# Mutating a nanobody against an S4 domain protein

The target was an RNA-binding S4 domain-containing protein from Hyphomicrobiales bacteria. Its binding site was a patch of strands and loops, mixing hydrophobic side chains with several arginines. The binder was a 125-residue nanobody.

Target sequence: MPGTPPPPAGAEPARQRLDKWLWFTRVVKTRSLAARLVTEGHVRVNSVRVETASKAVKPGDVVTVALERHVRVLKVLAGGERRGPAPEAQTLYEDLAPRPSPSAGADAESDADEADG

Starting nanobody: QVQLVESGGGSVQAGGSLRLSCAASGYTSRALIMGWFRQAPGKEREGVAALVLIDGITYYADSVKGRFTVSLDNAKNTVYLQMNSLKPEDTALYYCAAARGSDVRLDEPSAYDYWGQGTQVTVSA

Structure prediction before any mutation:
């Protein structure tokens, strides 16, 4: 079993190559596809097109992936250590304005509460 | 509750122009994507255009590309669809829609959470 220690606390915010991050989050199926999407200009970080697959992303960055007629908009929460199962991958990002489920559809009056939906 | 109200529809001759407006009210700060759809009699509702608010990324159906332009006026919370060089086949009921999700197929009606009532556009030959 590989014994990779956890990152030390207090370091600079974890930075991760954009192509790895897209692969670890399961936004794309393979690392080579992730790199190709970036180099072909289909990915933006904080609304700026990025064409270098090794560009680092960090917590708080917003990543947009435009695939044909399909768009993903994701806020980076963390870098990953591997391409894990979907529940693990989902801890690496937050969907901006995720859809509320039908059973939790009562909106609060406040704008701030809608982020959880 | 997000409310969307379309306006600006009407009748024009082929080659004419119209500008549709979609005024958004209520809680709209979390809508990331605004879309325009249309439905002609006897046809399925189809995607016309969309705008990703955070990035300004646009989508246009092939049938309208180069003729239609989608834009946003943040001060008025209003999305516009400028329709130029109109053709009789553009005749339809036009809807605006909003999606709160971050994983959206831009031309797919089921991806959108809020819908306006529609405004009629009629283009005569």
């Amino acid at each position: 079993m590989p014994g990779t220690p956890p990152p030390p606390a207090g370091a600079e915010p974890a930075r991760q190559r954009l192509d790895k991050w897209l692969w670890f989050t399961r936004v794309v199926k393979t690392r080579s596809l992730a790199a190709r999407l970036v180099t072909e200009g289909h990915v933006r970080v904080n609304s700026v097109r990025v064409e270098t697959a090794s560009k680092a992303v960090k917590p708080g960055d917003v990543v947009t992936v435009a695939l044909e007629r399909h768009v993903r908009v994701l806020k980076v929460l963390a870098g990953g250590e591997r391409r894990g199962p979907a529940p693990e991958a989902q801890t690496l990002y937050e969907d901006l304005a995720p859809r509320p489920s039908p059973s939790a559809g009562a909106d609060a009056e406040s704008d701030a509460d809608e982020a959880d939906g | 509750q997000v409310q969307l109200v379309e306006s600006g529809g009407g009748s024009v001759q082929a080659g004419g122009s119209l500008r549709l407006s979609c005024a958004a009210s209520g809680y709209t700060s979390r809508a990331l994507i605004m879309g325009w759809f249309r439905q002609a009699p006897g046809k399925e509702r189809e995607g016309v255009a969309a705008l990703v608010l955070i990035d300004g990324i646009t989508y246009y159906a092939d049938s309208v590309k180069g003729r239609f332009t989608v834009s946003l006026d943040n001060a008025k919370n209003t999305v516009y669809l400028q329709m130029n060089s109109l053709k009789p086949e553009d005749t339809a009921l036009y809807y605006c829609a909003a999606a709160r999700g971050s994983d959206v197929r831009l031309d797919e009606p089921s991806a959108y959470d809020y819908w306006g009532q529609g405004t009629q556009v009629t283009v005569s030959a």

All structures and outcomes here were computed: a model's judgment of the interface, not an assay, decided each comparison. Residues are numbered sequentially along each chain, rather than by an antibody scheme.

At the start, the nanobody's third binding loop, CDR3, formed backbone hydrogen bonds with target R69, V71, V73 and A97, while its aspartates paired with target arginines. CDR2 lay alongside, reaching target R44, S47 and T64. Each variant was built from the current lead and compared with it.

## 1. S102->E

Following S102->E, the nanobody was predicted to bind far more weakly. In CDR3, S102 had paired its backbone with target V73 and hydrogen-bonded to target D95. Glutamate may have brought too much bulk and negative charge beside that aspartate, though the variant had no reliable pose to inspect. The starting design remained the current lead.

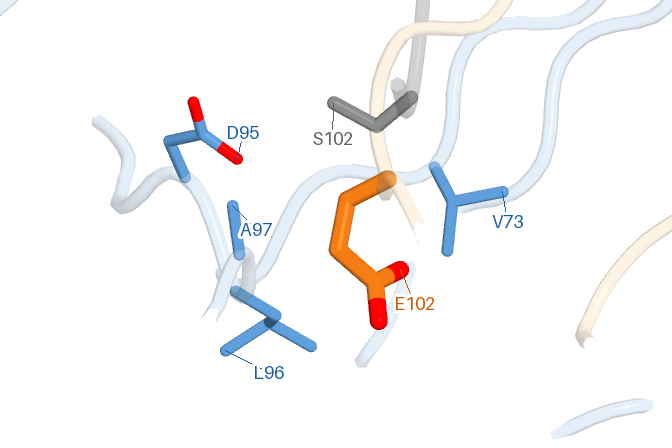
Binder S102->E near target V73, D95, L96 and A97, with the old side chain gray, the new one orange and target residues blue. These views use one predicted model apiece and draw its polar contacts as dashes; the text counts only contacts that most of the models share.

## 2. Y59->F

Scoring of Y59->F placed its predicted binding about level with the current lead. This CDR2 tyrosine had rested against target R69. Phenylalanine, the same ring without the hydroxyl, met target A66, E68 and V71 in a shifted pose.

Binder R30 and I33 gained packing, while the losses included the salt bridge from binder D107 to target R69 and the backbone bond from binder G101 to target A97. These changes may have roughly cancelled, and tyrosine was retained.

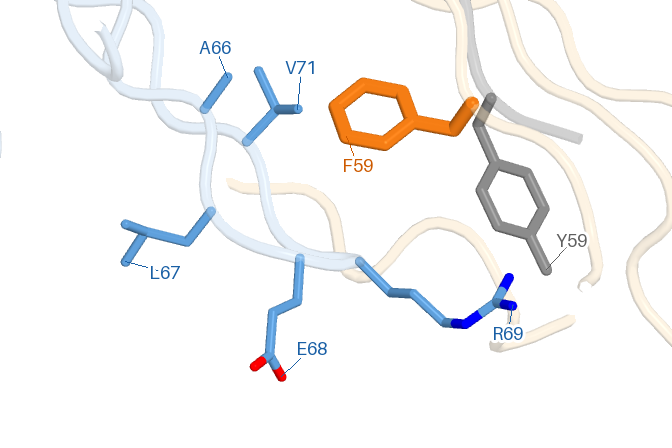
Binder Y59->F with target A66, E68, R69 and V71.

## 3. D55->R

D55->R gave a far worse predicted binder. D55, in CDR2, had hydrogen-bonded to target S47 and T64, and through its backbone to target R44. The variant could not be placed with confidence. A long, positive side chain plausibly suited neither those small hydroxyl partners nor the nearby arginine, and the mutation was dropped.

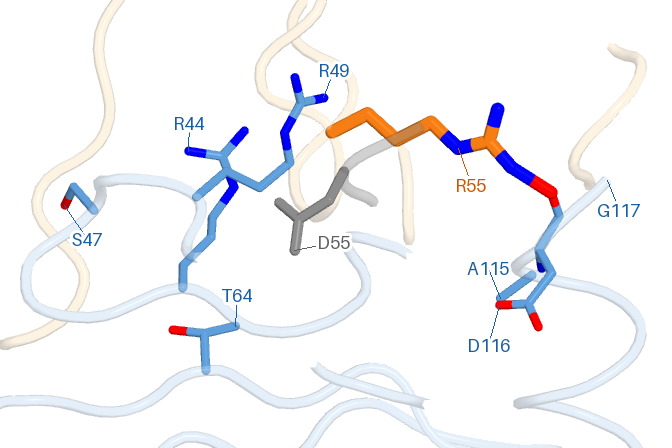
Binder D55->R with target R44, S47, R49 and T64.

## 4. A111->D

With A111->D, the nanobody was expected to bind more strongly. The backbone of A111, in CDR3, had hydrogen-bonded to target R99, but the pose shifted and the aspartate had no consistent partner. Extra negative charge may have suited this arginine-rich site, although the contacts did not explain the gain. This variant became the current lead.

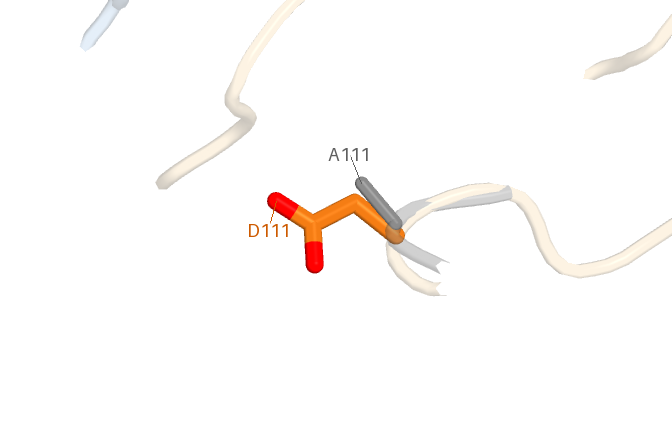
Binder A111->D, with the old binder overlaid on the new pose and no target residue close enough to draw.

## 5. S102->G

Computed binding for S102->G fell far below the current lead. Serine had packed against and hydrogen-bonded to both target V73 and D95. Glycine removes the side chain and loosens the backbone, and no dependable pose emerged. In this arrangement, CDR3 apparently relied on the serine, which stayed.

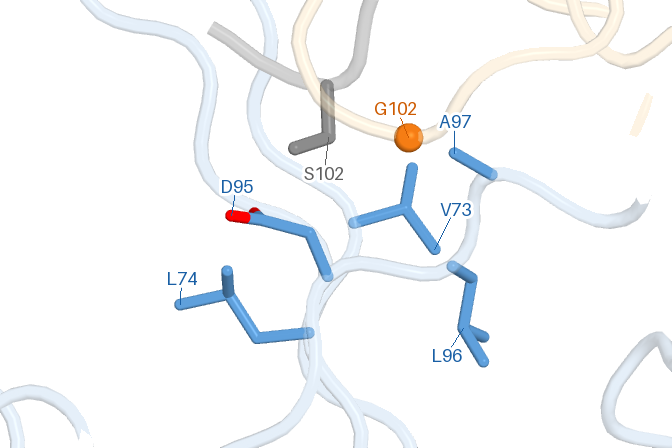
Binder S102->G beside target V73, D95, L96 and A97.

## 6. D55->L

D55->L made a much worse binder in the prediction. Leucine is branched like aspartate, but its side chain cannot hydrogen-bond to target S47 and T64. As with arginine, the model found no convincing placement, suggesting that those polar contacts mattered to this version of CDR2. The current lead was unchanged.

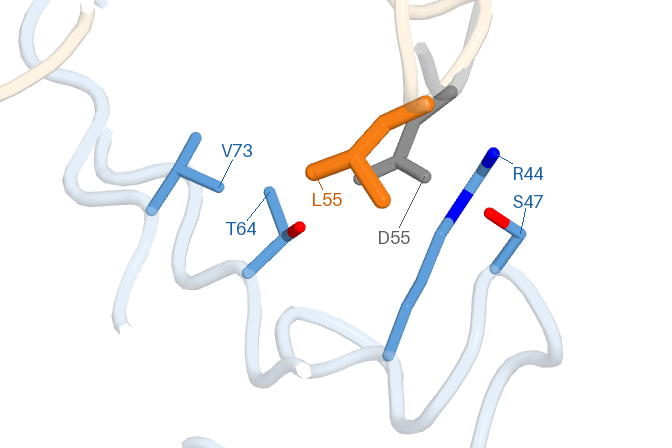
Binder D55->L overlaid on the earlier pose, with target R44, S47, T64 and V73.

## 7. D103->Y

After D103->Y, modelled binding was far weaker. D103, in CDR3, had formed a salt bridge with target R72 and a hydrogen bond with target H70. Tyrosine is bulky and uncharged, so it probably could not fill that double role. The variant lacked a trustworthy pose and was set aside.

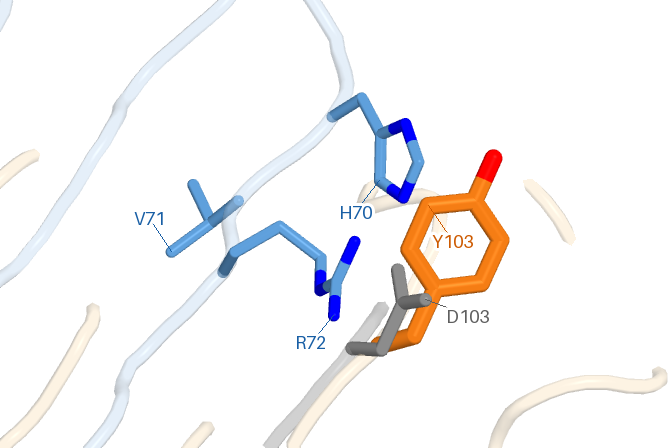
Binder D103->Y overlaid on the earlier pose, with target H70, V71 and R72.

## 8. A31->I

The prediction put A31->I far below the current lead. This CDR1 alanine had only grazed target P98, yet isoleucine left the complex without a reliable pose. So slight a contact did not explain the loss, though a larger, branched side chain might have disturbed the loop. Alanine was kept.

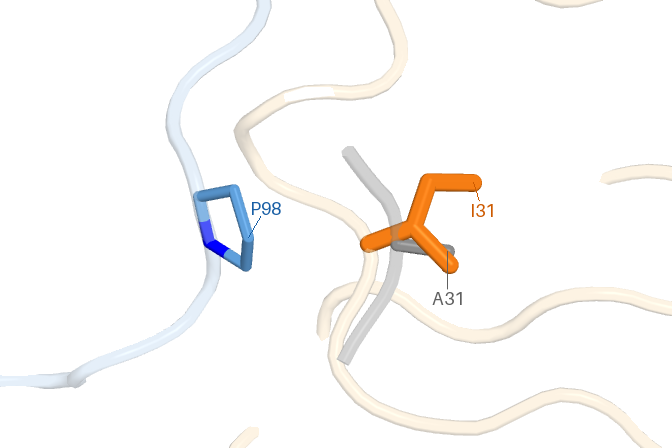
Binder A31->I overlaid on the earlier pose, near target P98.

## 9. I54->T, D55->L and L106->W

Together, I54->T, D55->L and L106->W produced a better predicted binder. The pose shifted, and CDR2 changed partners. Where I54 had only brushed target S47 and L96, T54 lay against target R44 and made a backbone hydrogen bond to it. L55 gave up the aspartate's hydrogen bonds, nestled among target H42, V43, R44, R49 and T64, and bonded to R49 through its backbone. Leucine can suit such a surface, since arginines have hydrocarbon stems beneath their charged tips.

In CDR3, W106 kept the backbone bond and packing with target R69 but lost leucine's contact with target V71, which binder L32 now reached. Binder I57 moved from target R44 to H42, and binder Y59 gained a hydrogen bond to the backbone of target L67.

D55->L alone had been strongly disfavored, so its companions probably helped open a different fit. No single mutation could take the credit, and all three entered the current lead.

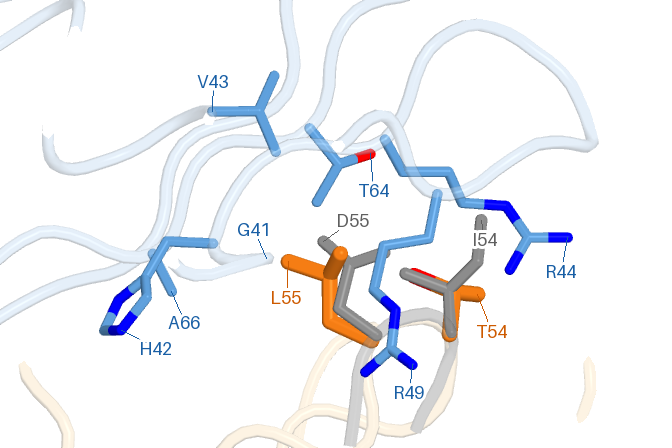
Binder I54->T and D55->L, with the old binder overlaid on the new pose, near target H42, V43, R44, R49 and T64.

## 10. S102->G

Following S102->G on this background, the nanobody was predicted to bind more strongly. By now the serine no longer hydrogen-bonded to target D95, although it still touched it and bonded to the backbones of target V73 and A97. Glycine instead paired its backbone with target L96. Elsewhere, binder D111 gained a salt bridge with target R99, and binder Y59 gained contact with target E68.

This reversed the outcome of variant 5. With the bond to target D95 already gone, serine may have had less to offer than glycine's flexibility. The variant became the current lead.

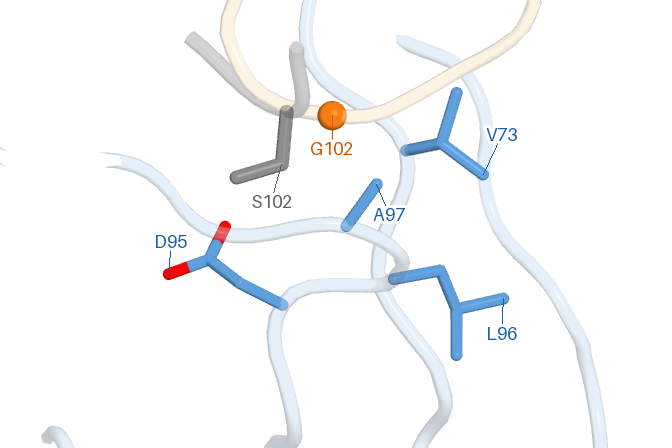
Binder S102->G with target V73, D95, L96 and A97.

## 11. I57->V

Scoring left I57->V roughly level with the current lead in expected binding. Valine is one carbon smaller, but both side chains reached from CDR2 to target H42 and A66. The extra carbon appeared to matter little, and the current lead kept isoleucine.

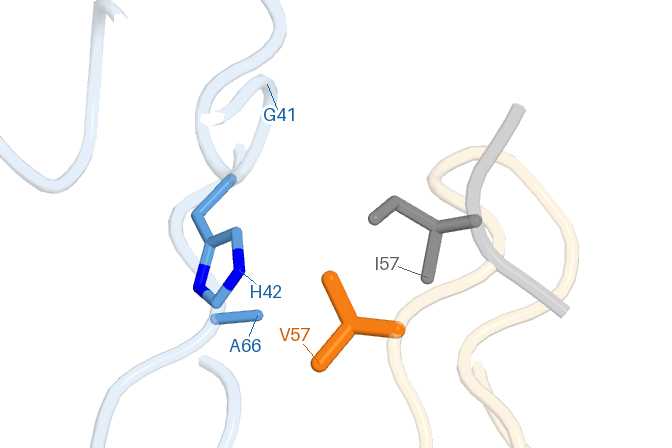
Binder I57->V beside target G41, H42 and A66.

## 12. R105->V

R105->V yielded a worse binder in the model. Both residues leaned on target H70 from CDR3, so the contacts did not account for the decline. Valine's short, branched shape may have supported the loop less well. Arginine stayed.

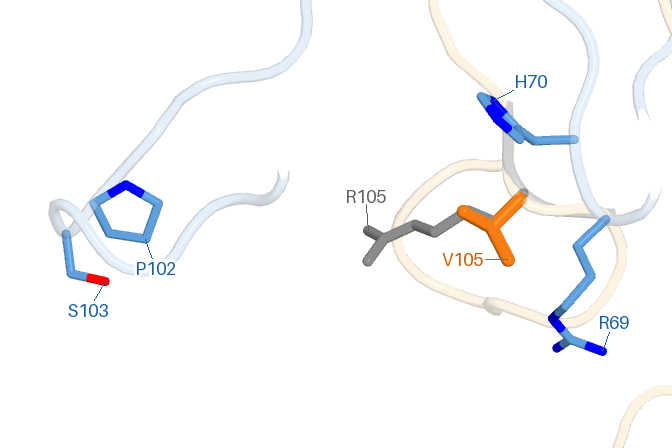
Binder R105->V with target R69, H70, P102 and S103.

## 13. L32->I, I57->V and E108->R

With L32->I, I57->V and E108->R, predicted binding was about as strong as before. In CDR1, I32 preserved leucine's packing with target V71 and V73, while binder V57 again met target H42 and A66. Position 108, in CDR3, had no lasting target contact with either charge. Binder R105 came close to the similarly charged target R69, with no evident net cost. None of these mutations was carried forward.

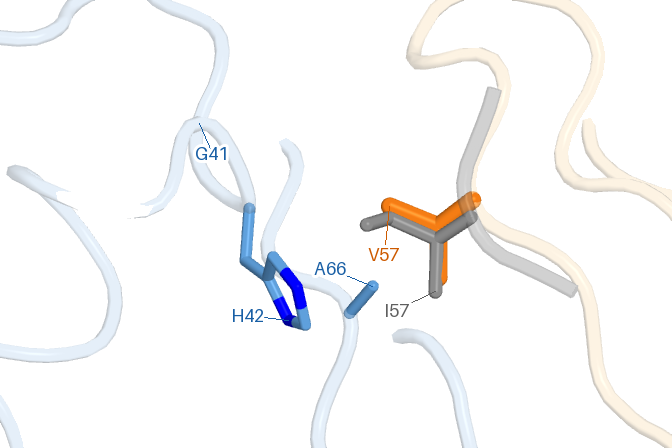
Binder I57->V, one of this variant's mutations, near target G41, H42 and A66.

## 14. Y59->V

Modelling ranked Y59->V far below the current lead. The tyrosine now hydrogen-bonded to the backbones of target L67 and H70 while lying against target E68 and R69. Valine offers neither the reach nor the hydroxyl, and either loss could explain why its pose was uncertain. It was not adopted.

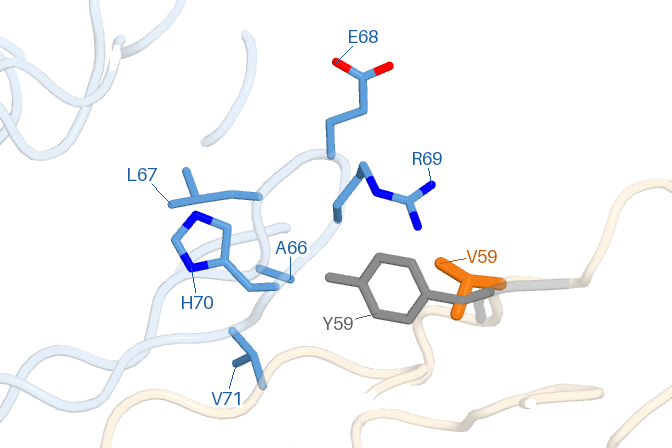
Binder Y59->V overlaid on the earlier pose, with target L67, E68, R69 and H70.

## 15. Y59->F

Y59->F resulted in a far worse predicted binder, with no dependable placement. Because phenylalanine retains the ring, the loss pointed to the hydroxyl and its bonds to the target backbone. The same mutation had made little difference in variant 2, before those bonds existed. Tyrosine remained.

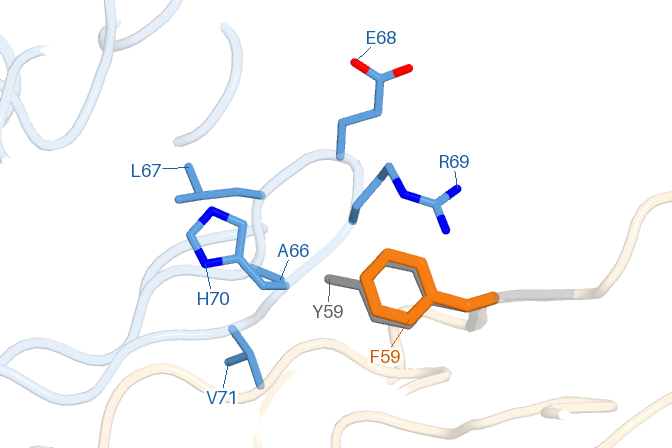
Binder Y59->F overlaid on the earlier pose, beside target L67, E68, R69 and H70.

## The final design

The best design was variant 10, carrying I54->T, D55->L, S102->G, L106->W and A111->D. Its predicted binding was far better than the starting nanobody's, and its interface was modelled with confidence.

Final sequence: QVQLVESGGGSVQAGGSLRLSCAASGYTSRALIMGWFRQAPGKEREGVAALVLTLGITYYADSVKGRFTVSLDNAKNTVYLQMNSLKPEDTALYYCAAARGGDVRWDEPSDYDYWGQGTQVTVSA

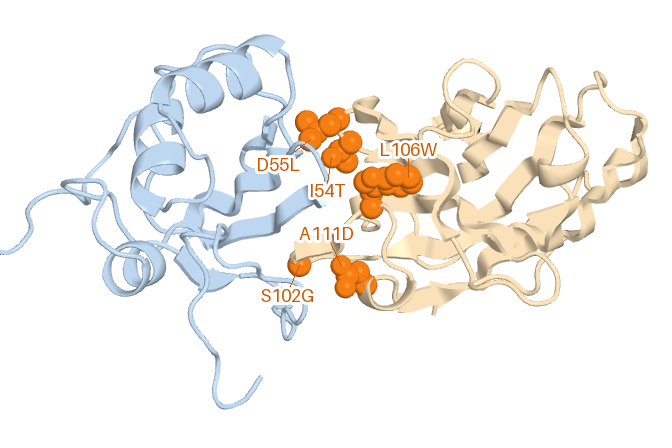
The whole final complex, with the target pale blue, the binder pale orange and side chains that differ from the start as orange spheres.

## What this target wants from a binder

The predictions favored a CDR3 that paired with the target's backbone, joining binder G102, V104 and W106 to target L96, V71 and R69, respectively. Acidic side chains flanked these bonds, with binder D103, D107 and D111 meeting target R72, R69 and R99.

Hydrophobic binder residues L32, I33 and V52 covered target V71. In CDR2, T54 and L55 fitted around target R44, position 57 accepted isoleucine or valine, and position 59 called for tyrosine with its hydroxyl.

On the binder, the predictions argued against removing that hydroxyl in the final pose, replacing D103 with tyrosine or shortening R105 to valine. In earlier leads, they also disfavored isoleucine at 31, arginine at 55 and glutamate at 102. Leucine at 55 and glycine at 102 were favored only in designs that also carried T54 and W106, so they are best treated as parts of that combination.